Designing a minibinder for a nucleotidyltransferase domain

The target is a polymerase beta nucleotidyltransferase domain-containing protein from the TACK group of archaea. Its site spans strands, loops and a helix, mostly near the C-terminus.

Target sequence: MLKYSTGENPVARKIMLNNVLPRLRALFNEMKGVKVEILFGSIARDGASSHDVDIALLGEENLLYLGYVVSKVAEALGISEDQVDVVSMNQCNPILLSRILGEGVLIKGVNP

Starting binder, 65 residues: MPRRRRRREIIDIGPEESLNEAIAIVLALRAWRYRQQGVPVDVDIDEDVVEFRAGDETVIVRRRR

Predicted complex (target, then binder):
Amino acid sequence: MLKYSTGENPVARKIMLNNVLPRLRALFNEMKGVKVEILFGSIARDGASSHDVDIALLGEENLLYLGYVVSKVAEALGISEDQVDVVSMNQCNPILLSRILGEGVLIKGVNP
Amino acid sequence: MPRRRRRREIIDIGPEESLNEAIAIVLALRAWRYRQQGVPVDVDIDEDVVEFRAGDETVIVRRRR
Repeated sequence: MLKYSTGENPVARKIMLNNVLPRLRALFNEMKGVKVEILFGSIARDGASSHDVDIALLGEENLLYLGYVVSKVAEALGISEDQVDVVSMNQCNPILLSRILGEGVLIKGVNP
Repeated sequence: MPRRRRRREIIDIGPEESLNEAIAIVLALRAWRYRQQGVPVDVDIDEDVVEFRAGDETVIVRRRR
């Protein structure tokens, strides 16, 4: 059964990198305490994601800060918080960090 | 035989410095810039050493003991 007004459409709308990236850059430009932000996962690899937006951060202070970032990202993108996954780069294992660097789309970095 | 296009950089960090933090600060922008140019980025990370390779550039970030 289809629910056009309240349910999902069989052709799921994708979260597009080109739509998301400017909004995230605007958000993180105003956010203190975060030095590096990188999109990774399918949105970075494919330019689109069917559900999740994966973000790696450097500069968070504690776990409550990560929850704050999830909330702000969801608000900025107009999506549910359960679609936003945020990880601390300080807590990434080497395999994940290598993948983030190799496939990630930079939102904000540190210029020398 | 010309070797002038290869570039190797070594960055030492202190024993109390986070390798992951150094990677994010030093390498994230470089990785992105290369990938924007269509240049593949290869990163090998061990406990105290990162080797970043892209184009003719190699960057080694390592923690001192």

All structures and binding effects here are model predictions, not experimental findings. The binder faces the target with its first helix and second strand. Each trial mutates the baseline, the best design so far.

Q: Trial 1 changes A to W at position 24, I to F at 25 and R to T at 35. Binder A24 touches target L58 and M89, I25 touches target L58 and V110, and R35 hydrogen-bonds to the target backbone at G102, E103 and G104. What happens?

A: Predicted affinity is far lower, with no reliable placement. Crowding and lost hydrogen bonds could both contribute.

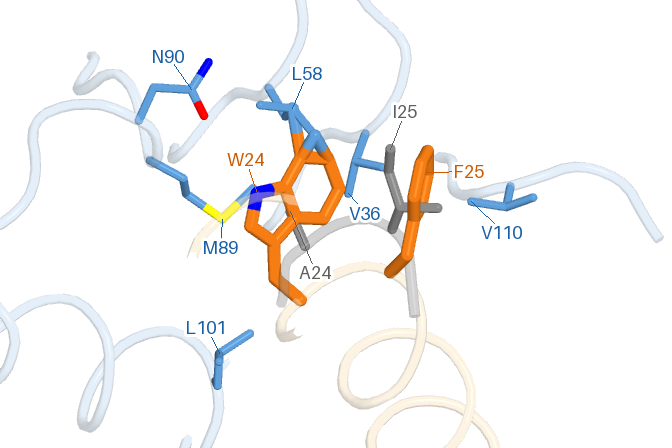
A to W at 24 and I to F at 25 near target L58 and M89, with old side chains gray, new ones orange and target residues blue. Only one of the repeated predictions is pictured each time, with dashes for its possible hydrogen bonds; some don't hold up in repeat predictions, and the text doesn't count them.

Q: Trial 2 makes N to D at position 20, A to M at 28 and A to V at 31. Binder N20 hydrogen-bonds to the backbone of target M89 and C92; both alanines graze target L101. How does it fare?

A: It comes out far behind in the prediction, its position uncertain. Aspartate cannot donate hydrogen bonds as asparagine does, one possible cause.

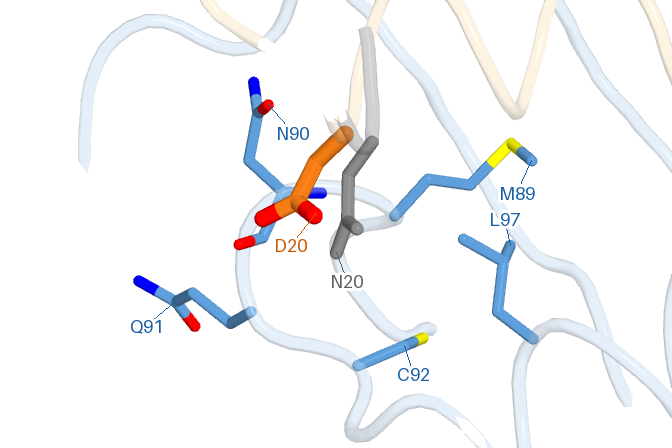
N to D at 20, overlaid on the baseline pose near target M89 and C92.

Q: Trial 3 alters both backbone-binding residues, with N to Q at position 20 and R to E at 35. What follows?

A: The pair is expected to reduce affinity sharply, and no dependable complex emerges. Either mutation could disrupt hydrogen bonding.

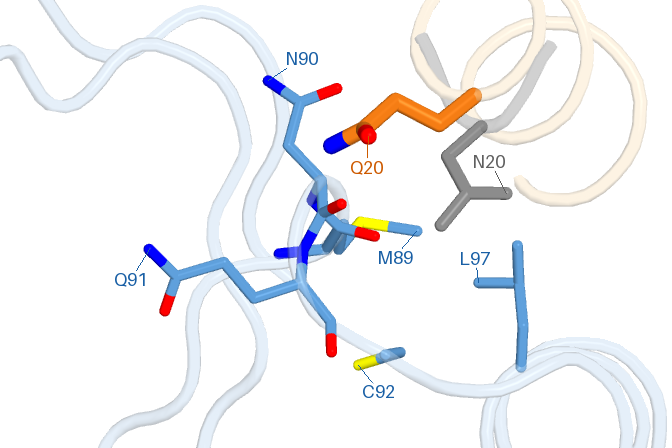
N to Q at 20, overlaid on the baseline pose near target M89 and C92.

Q: Trial 4 tries A to V at position 24, against target L58 and M89, and R to L at 64, which has no lasting target contact. What is the effect?

A: Predicted affinity is higher, and both mutations enter the baseline. Binder V24 additionally reaches target V36 while L64 stays uninvolved, so better filling of a hydrophobic pocket is the likelier reason.

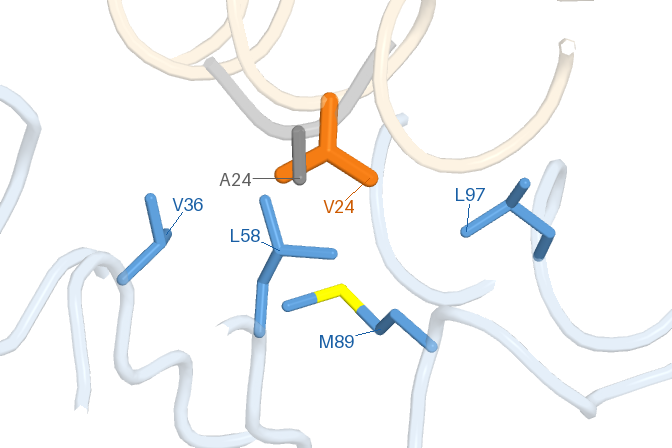
A to V at 24 with target V36, L58 and M89.

Q: Trial 5 combines I to F at position 23, V to A at 43 and I to M at 45. The old residues cover target P94, L97, S98 and L101. And the result?

A: It is predicted to be very harmful, leaving no trustworthy pose. The three new shapes may fit this target helix poorly.

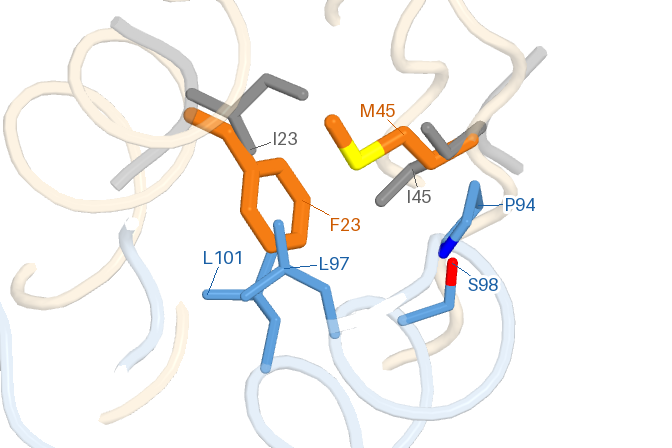
I to M at 45 and I to F at 23 by target P94, L97 and L101.

Q: Trial 6 is A to M at position 28 alone, where alanine brushes target V36, I38 and L101. What does it do?

A: It comes out behind in the prediction. Methionine contacts target I38, I100 and L101, but binder W32 loses target V105, suggesting that the bulk shifts the helix.

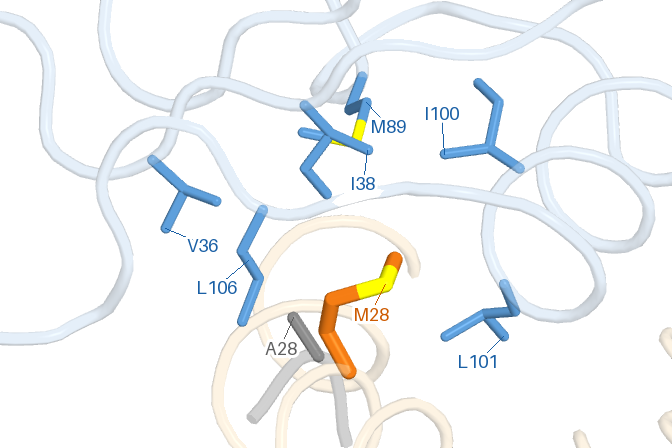
A to M at 28 among target I38, I100 and L101.

Q: Trial 7 makes S to T at position 18, V to T at 24 and V to A at 43. Binder S18 skims target N90, V24 sits in its pocket, and V43 touches target L101. How does it compare?

A: Predicted affinity is much lower, and docking is uncertain. A hydroxyl in the greasy pocket and less bulk at 43 are both suspects.

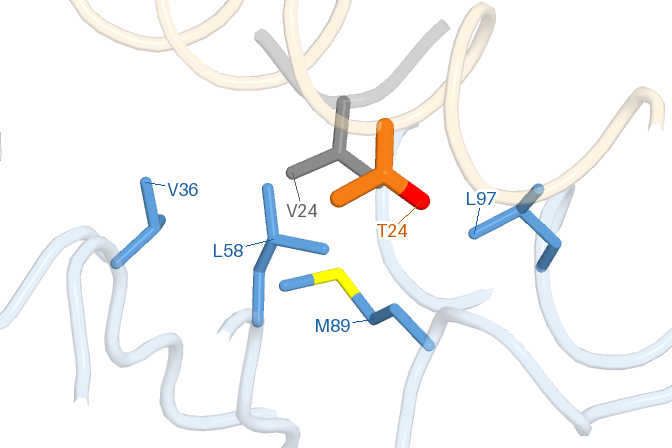
V to T at 24 beside target V36, L58 and M89.

Q: Trial 8 isolates R to E at position 35, the partner of target G102, E103 and G104. What happens?

A: This is expected to reduce affinity greatly, and no convincing pose remains. Arginine probably donates to backbone carbonyls at the end of the target helix, which glutamate would repel. That alone could explain trial 3.

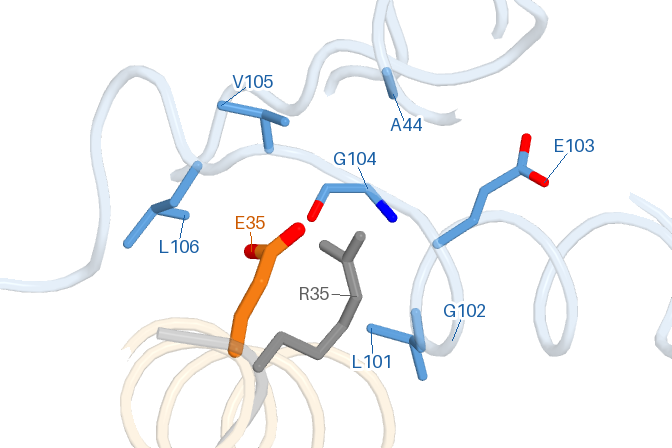
R to E at 35, overlaid on the baseline pose near target G102, E103 and G104.

Q: Trial 9 changes W to D at position 32, where tryptophan rests against target V105 and L106. Which way does it go?

A: It is predicted to be helpful and joins the baseline. Aspartate keeps touching target L106 and hydrogen-bonds to its backbone, so this strand edge seems to suit a short acceptor.

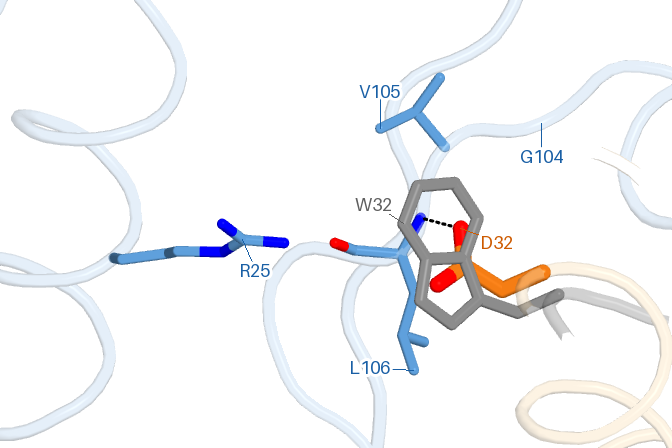
W to D at 32 by target V105 and L106.

Q: Trial 10 brings R to S at position 3, L to D at 29 and D to R at 44. Of these, only binder L29 meets the target, faintly, at L106. Any difference?

A: The set comes out ahead in the prediction and is kept. Binder D29 grazes target L106 and G109 through N111, and R44 grazes target S98. Such light contacts leave the gain unexplained.

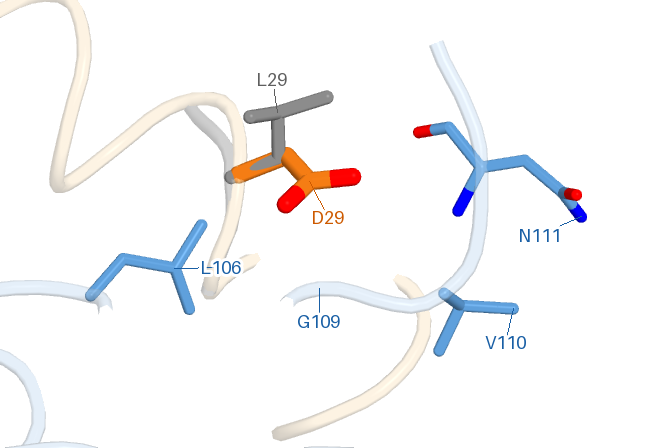
L to D at 29 near target L106, G109, V110 and N111.

Q: Trial 11 makes E to M at position 21, D to F at 29 and I to P at 45. Binder E21 pairs with target K35 and touches L58, D29 skims the target's terminal loop, and I45 meets target P94 and L97. What follows?

A: Predicted affinity is lower. Binder F29 reaches target N111 and P112, but the salt bridge goes and P45 retains only target P94. Proline may also distort the binder strand.

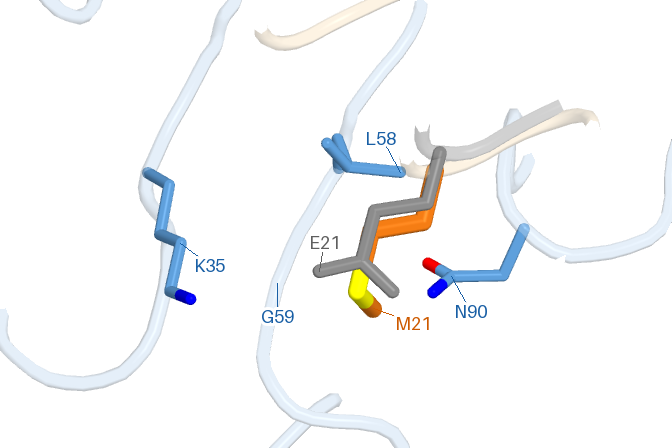
E to M at 21 by target K35 and L58.

Q: Trial 12 changes E to L at position 21, V to T at 24 and D to E at 29, residues facing target K35, the pocket and the terminal loop respectively. How does it fare?

A: It falls far behind in the prediction and docks differently. Binder E29 takes over target K35, L21 moves to target V110 and P112, and T24 has no lasting contact, hinting again that the pocket disfavors polarity.

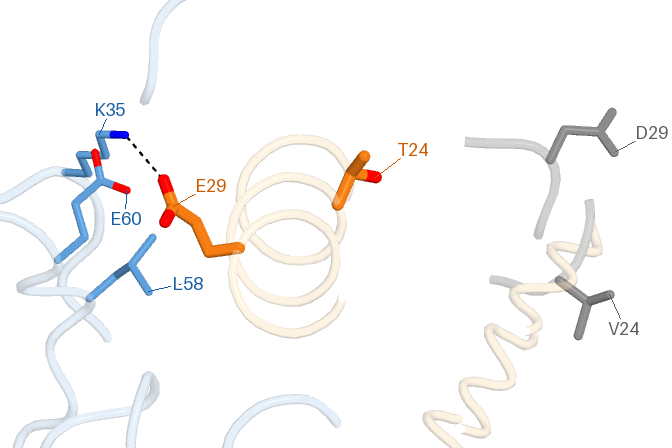
D to E at 29 and V to T at 24 near target K35 and L58, with the old binder overlaid on the variant's pose.

Q: Trial 13 tries V to M at position 24, D to Y at 32 and I to N at 45. The old residues engage the pocket, target L106, and target P94 and L97. What results?

A: The combination is predicted to be very harmful. Binder M24 leaves target V36 and L58 for L97, I100 and L101, Y32 lacks the backbone bond, and N45 loses target L97. Any of these could matter.

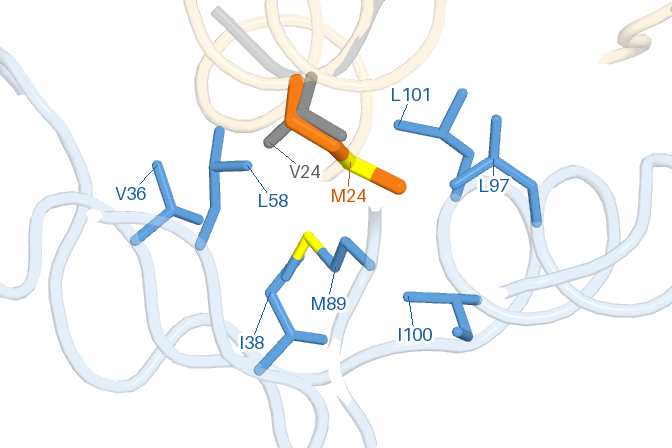
V to M at 24 among target V36, L58, M89 and L101.

Q: Trial 14 is D to E at position 32, which bonds to the backbone of target L106. What does one extra carbon do?

A: It is expected to reduce affinity. The same contacts persist and do not explain why; the longer chain may cost more to hold still.

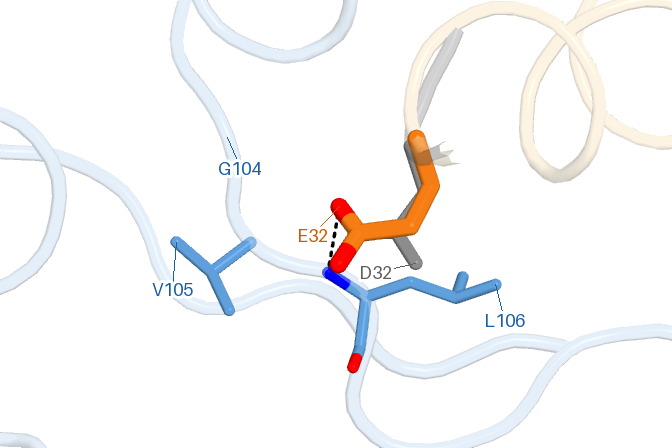
D to E at 32 beside target L106.

Q: Trial 15 makes E to S at position 21, I to A at 25 and A to G at 28. The old residues touch target K35, L58 and V110 and, lightly, I38. What is the effect?

A: Predicted affinity is far lower, without a credible pose. Smaller side chains probably leave gaps, and glycine may loosen the binder helix.

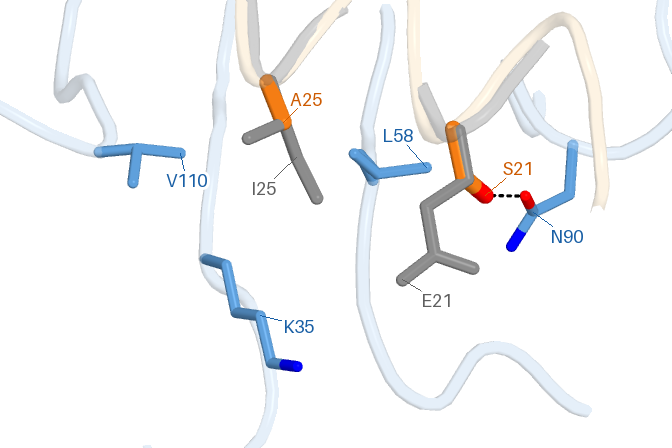
E to S at 21 and I to A at 25 near target K35, L58 and V110.

Q: Trial 16 changes S to N at position 18, E to I at 21 and I to V at 23. Binder S18 has no lasting contact, E21 meets target K35 and L58, and I23 touches target L101. How does it compare?

A: It is expected to enhance affinity and becomes the baseline. Binder N18 bonds to the backbone of target N90 as N20 stops doing so, I21 contacts target L58 and N90, and V23 only brushes the target helix. Binder D29 gains a bond to the backbone of target V110. Together these apparently outweigh the lost salt bridge.

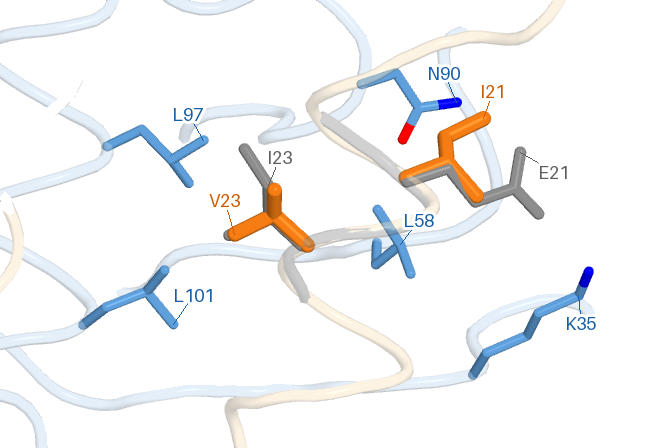
E to I at 21 and I to V at 23 near target L58, N90 and L101.

Q: Trial 17 makes A to L at position 31, which grazes target L101, and I to V at 45, against target P94, L97 and S98. What happens?

A: It comes out behind in the prediction. Binder L31 presses on target L101 and V45 keeps its partners, but D29 and D32 lose their hydrogen bonds. Leucine may push the binder helix away.

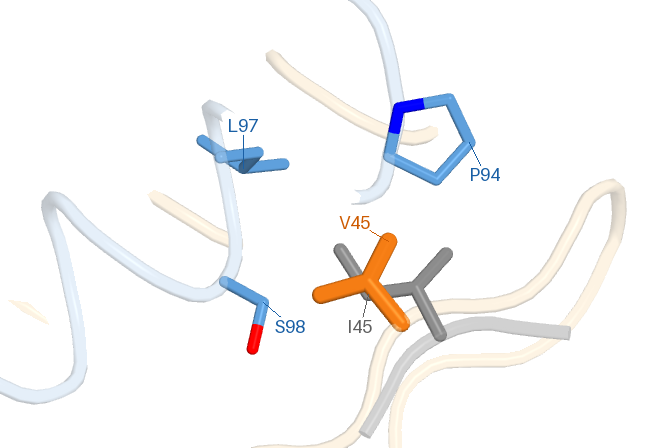
I to V at 45 by target P94, L97 and S98.

The best design is that of trial 16, which carries the mutations from trials 4, 9 and 10 too and is predicted to bind far better than the start.

Final sequence: MPSRRRRREIIDIGPEENLNIAVVIVLADRADRYRQQGVPVDVRIDEDVVEFRAGDETVIVRRLR

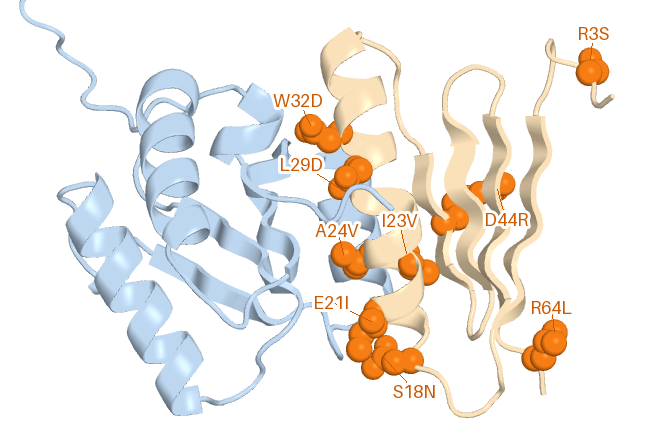
The final complex, target pale blue and binder pale orange, with side chains that differ from the start as orange spheres.

The predictions favor compact hydrophobic residues in the middle: binder I21, V24 and I25 around target L58, and V43 and I45 along the target helix from P94 to L101. Around them, they favor polar side chains that bond to the target backbone: N18 and N20 at target M89 to C92, D29 at target V110, D32 at target L106, and R35 at target G102 to G104. The clearest things to avoid are glutamate at binder positions 35 and 32 and methionine at 28. Combined mutations also warn, less directly, against polar or large residues at 24 and extra bulk at 31.